# Antibody Fv variants against an HMA domain-containing protein

Target, an HMA domain-containing protein from Acetobacteraceae: MRFKIPNMACGGCAKGVTATVREVDPNAVVQVDLEQREVAVETKAADADTLDRALRDAGWKSERLAA

Starting Fv: VH: QVQLVQSGAEVKKPGASVKVSCKASGYTSTYATVHWVRQAPGQGLEWMGYIYISIGDTNYHQNFKDRVTMTRDTSISTAYMELSRLRSDDTAVYYCAREEFFSGPPELFFPWGQGTTVTVSS VL: DIVMSQSPSSLSASVGDRVTITCKSSQSLYSRTYNANLLAWYQQKPGKSPKLLIYWASYRVSGVPDRFSGSGSGTDFTLTISSLQPEDFATYYCQQDDDSSTFGQGTKLEIK

Co-folded model of the target and the binder:
């Protein structure tokens, strides 16, 4: 699943997004594209709604992207 | 702006323990790590480990893992590093550094404390 | 542990000079998570705390002058100061910063 995160603008932001995802699932595979401000997440423990909620609750302006 | 203020200088005897505090002021969040780094007189920087503030998870450098404990109290925005079984070669300035994970402005923000001098002498 | 080796250990230079400092790691610093090399550069003046200049090999921290630049990938990295100013005489450290961290031994930059 993929998310656009417009306010992920720097390396510290990317670390924050990654940390938010891993609080939901510590075993999630996370790939960040800082230039596109996107994150790709592979997880067995959470669905897209759960991740999107966690990202927004942490203050990230996340938008789900079509596959 | 986040500022880090560390506890004052300490003089200890070999075998004792020391606990250094690092209080963050200004805006703070739990989406941060606090790193501890020490510097012996005339020497370089030595990373000791970190604590992730949100859940309290730690990662200690192998050289310290059996002697160091890192904790935090989020209610007072304070992180702690305790080093036990002190030796004379533990004499150093101990720094905290807080890596904030902001969901706002795009700036990387990574303040360091002023340092705490710990002297271990018989 | 990843070993970080800096070169040179010290150098003397004059205001206006261009200097380069190198850092070599014992393993690749590339992170697939961030698609970036997790190497940072710090400046430390005597009696002061270290200050982050550059992260992810080449990203300059806001407020750091343009004369500071970082480059490199994998195991070989360079900090360049294009025109030294009086305030740039300091000790410089590279740092590998993944799950654990290691600093290089430092490079002392002195006024000639």
């Amino acid at each position: 699943m993929r998310f656009k995160i417009p306010n992920m603008a720097c390396g510290g932001c990317a670390k924050g997004v990654t940390a938010t995802v891993r609080e939901v699932d510590p075993n999630a595979v996370v790939q960040v594209d800082l230039e596109q401000r996107e994150v790709a997440v592979e997880t067995k423990a959470a669905d897209a709604d759960t991740l999107d909620r966690a990202l927004r609750d942490a203050g990230w302006k996340s938008e789900r992207l079509a596959a | 702006q986040v500022q880090l203020v560390q506890s004052g200088a300490e003089v200890k005897k070999p075998g004792a323990s020391v606990k250094v505090s690092c209080k963050a002021s200004g805006y703070t969040s739990t989406y941060a790590t606090v790193h501890w780094v020490r510097q012996a007189p005339g020497q370089g920087l030595e990373w000791m480990g970190y604590i992730y503030i949100s859940i309290g998870d730690t990662n200690y450098h192998q050289n310290f893992k059996d002697r160091v404990t890192m904790t935090r109290d989020t209610s007072i925005s304070t992180a702690y590093m305790e080093l036990s079984r002190l030796r004379s070669d533990d004499t150093a300035v101990y720094y905290c550094a807080r890596e904030e994970f902001f969901s706002g402005p795009p700036e990387l923000f990574f303040p360091w404390g002023q340092g705490t001098t710990v002297t271990v002498s018989s | 542990d990843i070993v970080m080796s800096q070169s040179p250990s010290s150098l003397s230079a004059s205001v206006g000079d261009r200097v380069t400092i190198t850092c070599k790691s014992s393993q690749s610093l590339y992170s697939r998570t961030y698609n970036a090399n997790l190497l940072a550069w710090y400046q430390q003046k005597p009696g002061k705390s270290p200050k982050l200049l550059i992260y992810w090999a080449s990203y300059r921290v806001s407020g750091v002058p343009d004369r500071f630049s970082g480059s490199g990938s994998g195991t070989d990295f360079t900090l360049t100061i294009s025109s030294l100013q009086p305030e740039d005489f300091a000790t410089y450290y590279c740092q590998q910063d993944d799950d654990s961290s290691t600093f290089g031994q430092g490079t002392k930059l002195e006024i000639k």

The target site comprised a helical face from G11 to E23, strand residues V30 to V32, the A58 to W60 patch and nearby loops. Numbering is sequential along each chain, and only binder residues are marked heavy or light. All structures and outcomes were computed rather than measured.

## Candidate 1

Heavy F to A at position 101 was paired with heavy S to L at position 103. The phenylalanine had rested against target K15, G16 and A19, while the serine grazed N7. Introduced into the starting design, the pair produced a predicted loss in binding. No reliable pose emerged, but alanine probably covered too little of the helix.

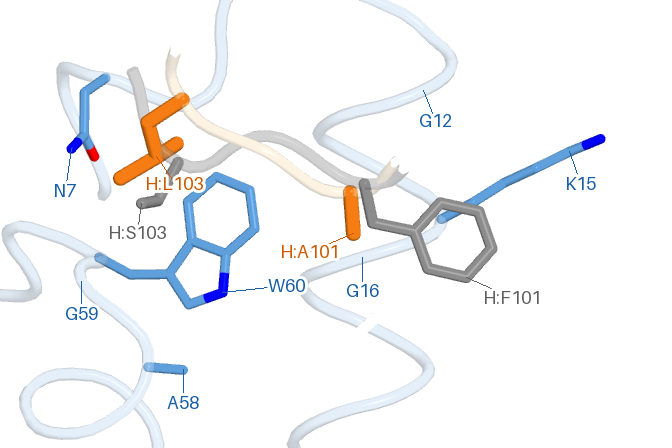
Heavy F to A at position 101 and S to L at position 103 near target N7, K15 and G16, with old side chains gray, new ones orange and target residues blue. Only one of the repeated predictions is pictured each time, with dashes for its possible hydrogen bonds; only those that persist from model to model count as bonds in the text.

## Candidate 2

Light Y to S at position 55 altered a framework contact with target G11. This binder was predicted to underperform the starting design, still the current lead. Its placement was uncertain, though serine may have been too short to reach the glycine.

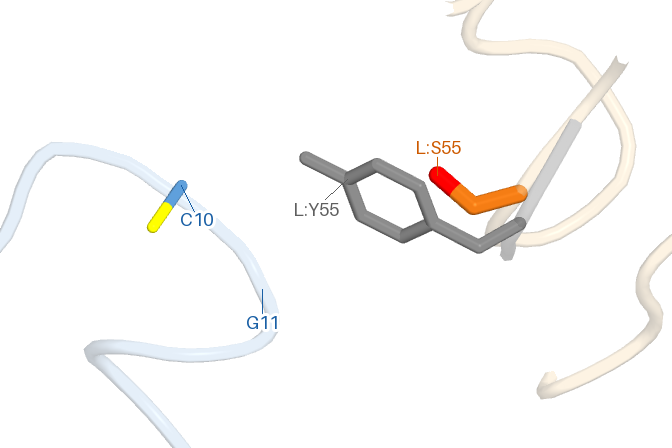
Light Y to S at position 55, with target C10 and G11.

## Candidate 3

Heavy F to D at position 101 accompanied light Y to Q at position 34. The phenylalanine had covered target K15, G16 and A19, and the tyrosine A14, K15 and V32. Predicted binding suffered, and no dependable pose was found. Replacing both rings with polar groups plausibly cost nonpolar packing.

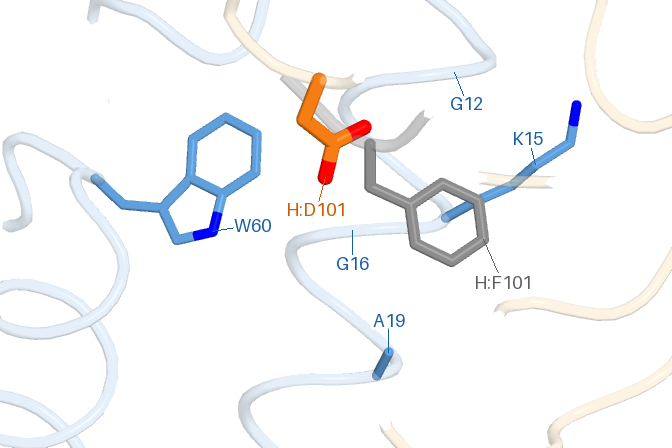
Heavy F to D at position 101, with target K15, G16 and A19.

## Candidate 4

The light chain received T to I at position 33 and D to Q at position 97. The threonine had touched target V30 and shared a backbone hydrogen bond with V32, while the aspartate formed a salt bridge with K15. The changes lowered predicted binding. New contacts could not be assigned, but losing the negative charge was a likely factor.

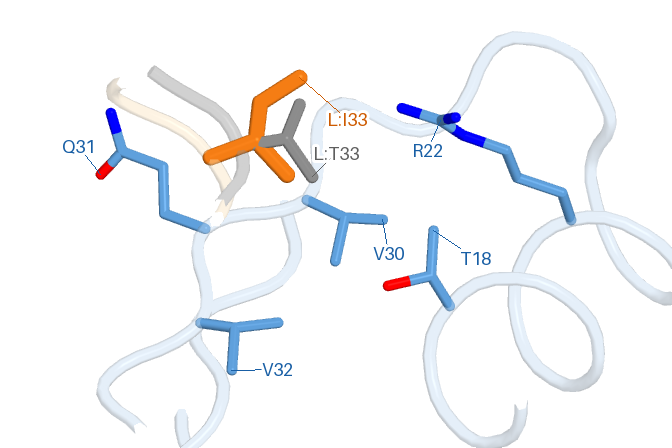
Light T to I at position 33, laid onto the earlier pose, with target V30, Q31 and V32.

## Candidate 5

Heavy F to L at position 101 came with heavy P to G at position 106. The ring had contacted target K15, G16 and A19, and the proline skimmed A9. This binder was predicted to outbind the current lead and replaced it. Leucine retained contact with K15 and G16, while glycine brushed A9 and C10. Unlike alanine or aspartate, leucine preserved hydrophobic bulk, and glycine may have relaxed the loop, but neither was tested alone.

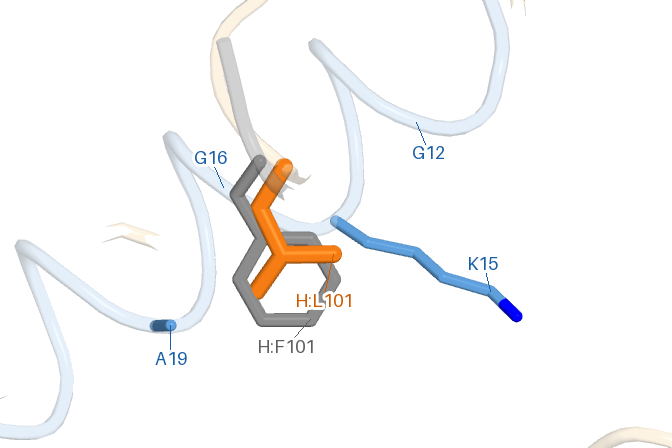
Heavy F to L at position 101, with target K15, G16 and A19.

## Candidate 6

Heavy E to D at position 107 was combined with light D to I at position 97. The former site had grazed target C10, and the latter had paired with K15. Modelled binding suffered greatly, leaving no trustworthy pose. Isoleucine could not offset the lysine's charge, a plausible cause, although the heavy change may have contributed.

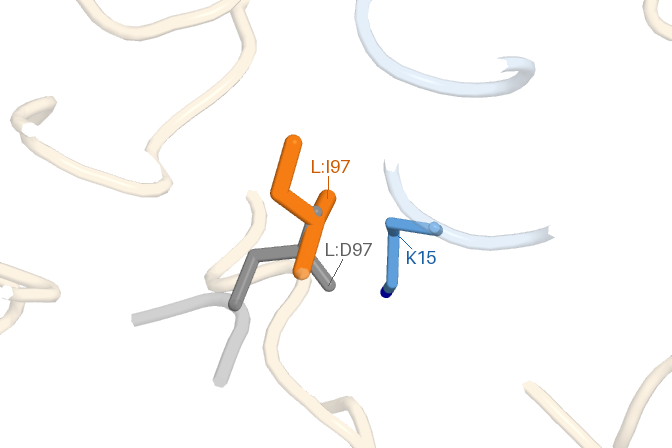
Light D to I at position 97, with target K15.

## Candidate 7

Heavy S to R at position 54 replaced a CDR-H2 residue hydrogen-bonded to target E23. Introduced into the current lead, it produced a large predicted gain and was carried forward. Arginine lay against E23 and formed a salt bridge with it. Its reach and charge apparently outweighed the loss of a hydrogen bond from light T33 to the target V30 backbone.

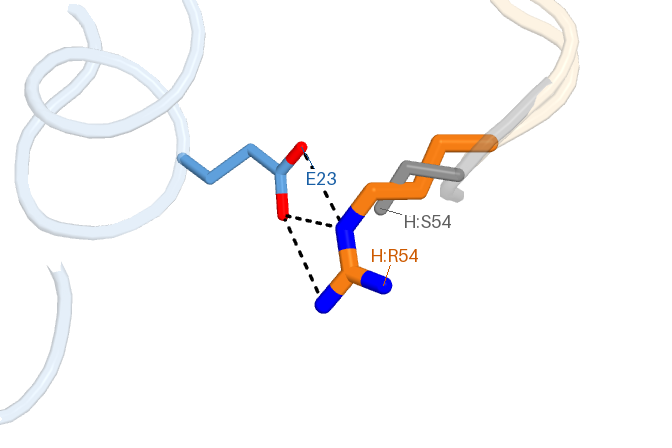
Heavy S to R at position 54, with target E23.

## Candidate 8

The heavy chain received Y to R at position 52 and F to I at position 102. The tyrosine had touched target A19 and hydrogen-bonded to E23, while the phenylalanine lay against G59 and W60. This binder was predicted to underperform the current lead. Arginine made no stable contact and isoleucine only brushed C13 and W60, although light T33 regained its bond to V30. Lost aromatic packing was the likely cost.

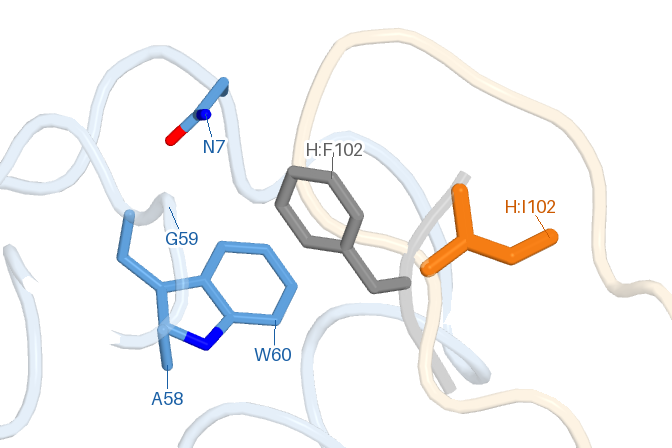
Heavy F to I at position 102, with target A58, G59 and W60.

## Candidate 9

Heavy F to G at position 102 accompanied light Y to V at position 34. The phenylalanine had met target G59 and W60, and the tyrosine A14, K15 and V32. Predicted binding suffered severely. Glycine merely skimmed A58 and W60, and valine A14 and V32. Heavy S103 gained packing against G59 and W60 and a hydrogen bond to the G59 backbone, apparently too little to replace the rings.

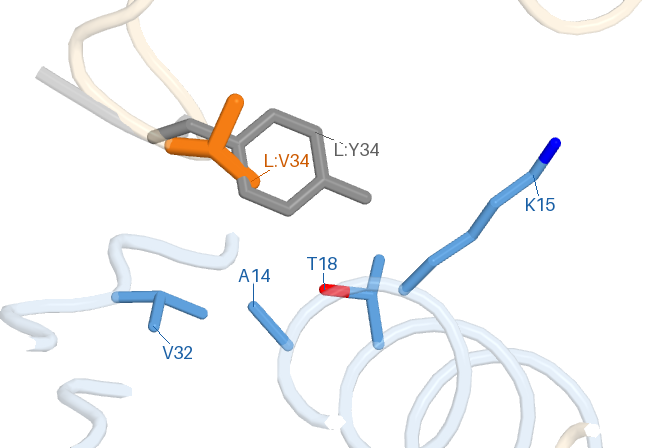
Light Y to V at position 34, with target A14, K15, T18 and V32.

## Candidate 10

Light R to A at position 32 was paired with light D to Q at position 97. The arginine had grazed target Q31, and the aspartate had formed a salt bridge with K15. Together the changes produced a predicted loss. Alanine still grazed Q31, but glutamine made only marginal contact with K15, suggesting that the missing salt bridge mattered.

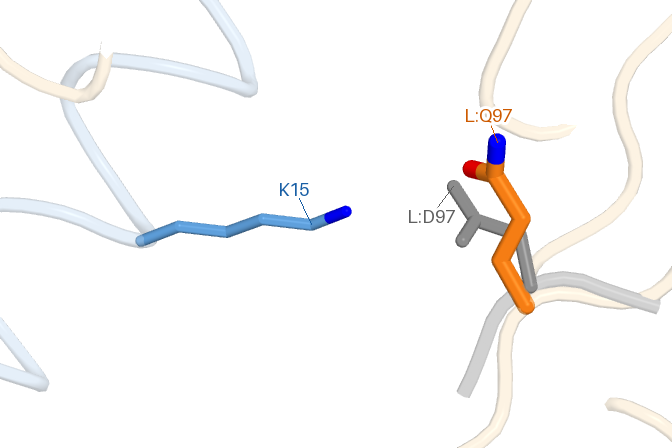
Light D to Q at position 97, with target K15.

## Candidate 11

Heavy R to N at position 54 came with heavy F to I at position 102. The arginine had paired with target E23, and the ring had covered G59 and W60. This binder fell far below the current lead in predicted binding. Asparagine hydrogen-bonded to E23, while isoleucine settled against A58 and W60. Losing both the salt bridge and the ring probably explained the drop.

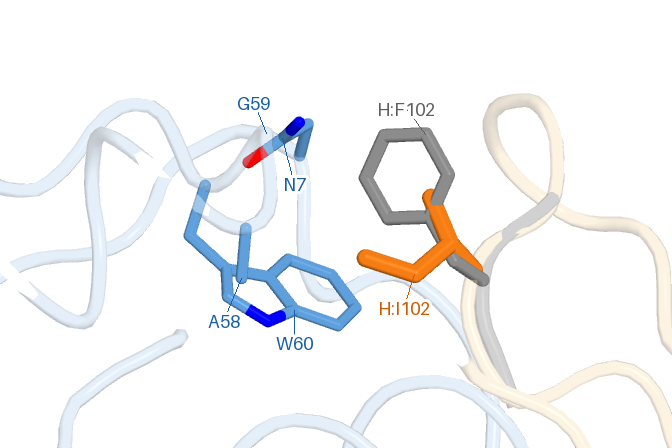
Heavy F to I at position 102, with target N7, A58, G59 and W60.

## Candidate 12

The heavy chain received T to N at position 33 and L to Y at position 108. The threonine had lacked a stable target contact, while the leucine touched target C10. Predicted binding improved, and this candidate became the current lead. Asparagine remained unengaged, tyrosine spanned C10 and G12, and heavy L101 gained packing against K15. The broader ring may have helped, though its effect was not isolated.

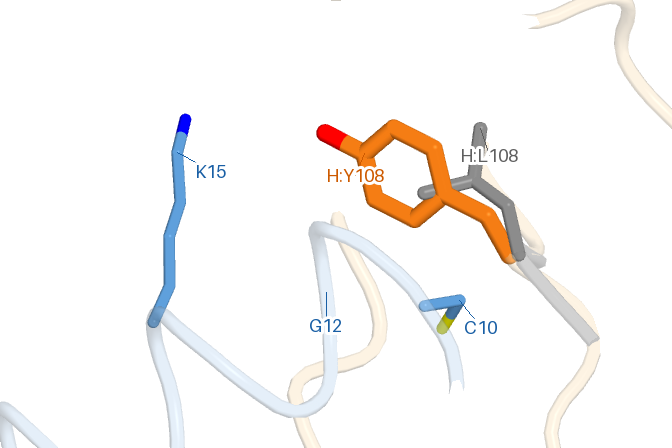
Heavy L to Y at position 108, with target C10, G12 and K15.

## Candidate 13

Heavy E to D at position 100 accompanied heavy L to T at position 101. The glutamate had brushed target G12, and the leucine had rested on K15. In the current lead, the pair produced a large predicted loss. Aspartate still brushed G12, whereas threonine contacted G16 instead of K15, probably leaving the lysine's nonpolar stem less covered.

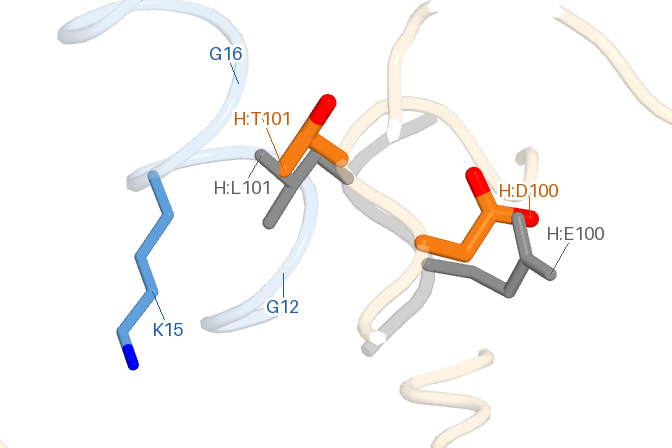
Heavy E to D at position 100 and L to T at position 101, with target G12, K15 and G16.

## Candidate 14

Heavy I to E at position 55 was combined with heavy G to A at position 106. The isoleucine had leaned on target E23, and the glycine had skimmed A9, C10 and C13. This binder was predicted to underperform the current lead. Glutamate lay against E23, alanine skimmed only A9, and light Y34 lost contact with target T18. Repulsion between the acids was a likely contributor.

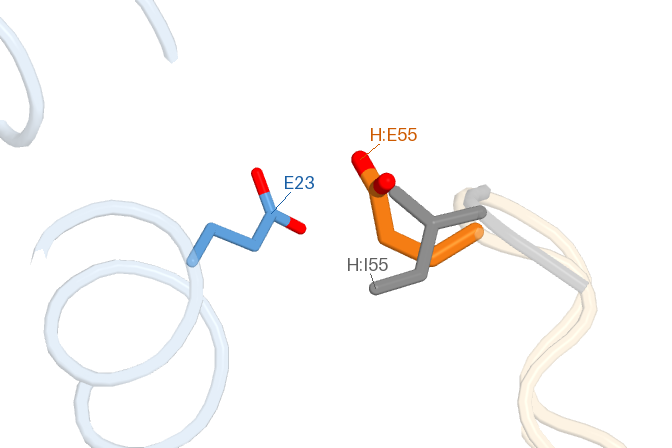
Heavy I to E at position 55, with target E23.

## Candidate 15

Heavy I to R at position 55 altered the same contact with target E23. Predicted binding was essentially unaffected, and the current lead stayed. Arginine kept the packing and added a salt bridge, perhaps of little value because heavy R54 already paired with that glutamate.

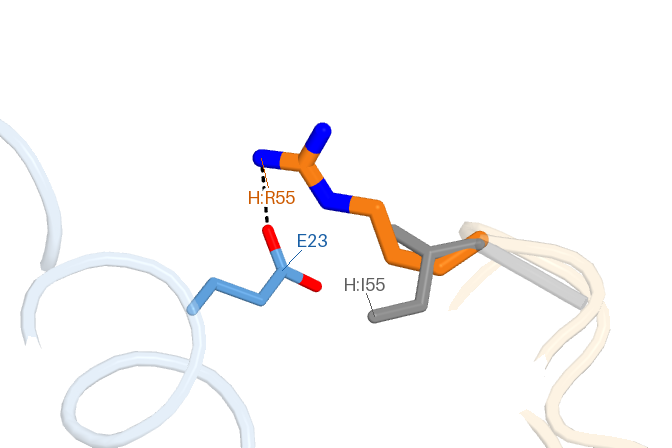
Heavy I to R at position 55, with target E23.

## Candidate 16

Light W to I at position 56 replaced a CDR-L2 ring spanning target G11, A14 and L34. Introduced into the current lead, it produced a large predicted loss. Isoleucine held no stable contact, light Y55 lost its packing and hydrogen bond with G11, and light Y34 lost contact with T18. The tryptophan therefore seemed to support neighbouring contacts as well as its own.

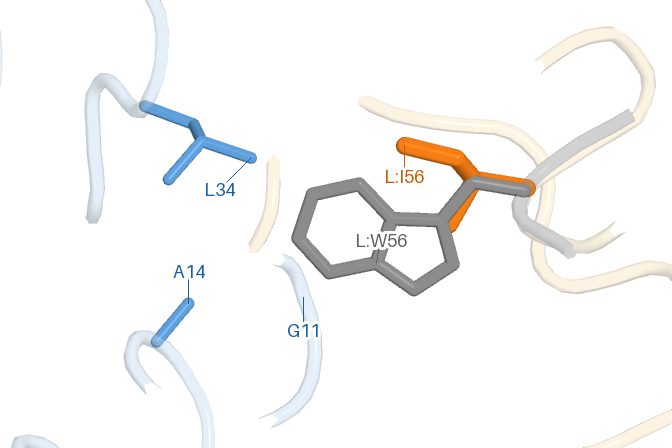
Light W to I at position 56, with target G11, A14 and L34.

## Final design and target preferences

Candidate 12 was the overall best, with predicted binding far above the start. It carried heavy N33, R54, L101, G106 and Y108, and its interface was modelled with confidence.

Final Fv: VH: QVQLVQSGAEVKKPGASVKVSCKASGYTSTYANVHWVRQAPGQGLEWMGYIYIRIGDTNYHQNFKDRVTMTRDTSISTAYMELSRLRSDDTAVYYCAREELFSGPGEYFFPWGQGTTVTVSS VL: DIVMSQSPSSLSASVGDRVTITCKSSQSLYSRTYNANLLAWYQQKPGKSPKLLIYWASYRVSGVPDRFSGSGSGTDFTLTISSLQPEDFATYYCQQDDDSSTFGQGTKLEIK

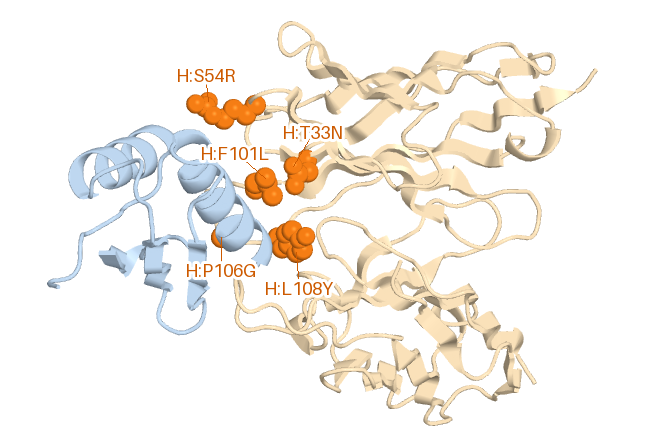
The final complex, with the target pale blue, the binder pale orange and side chains that differ from the start as orange spheres.

The predictions favored complementary charges: arginine at heavy 54 for target E23, and acidic light D97, alongside heavy E99, for target K15. Around these they favored hydrophobic bulk at heavy 101 and aromatic rings over the target's small residues. Single changes supported light Y55 and W56, whereas support for light Y34 and D97 and heavy Y52, L101, F102 and Y108 came only from paired changes.

The predictions disfavored shrinking those rings, neutralizing light 97 or heavy 54, making heavy 101 small or polar, and placing an acid beside target E23. Further positive charge near E23 brought no predicted benefit once heavy R54 was present.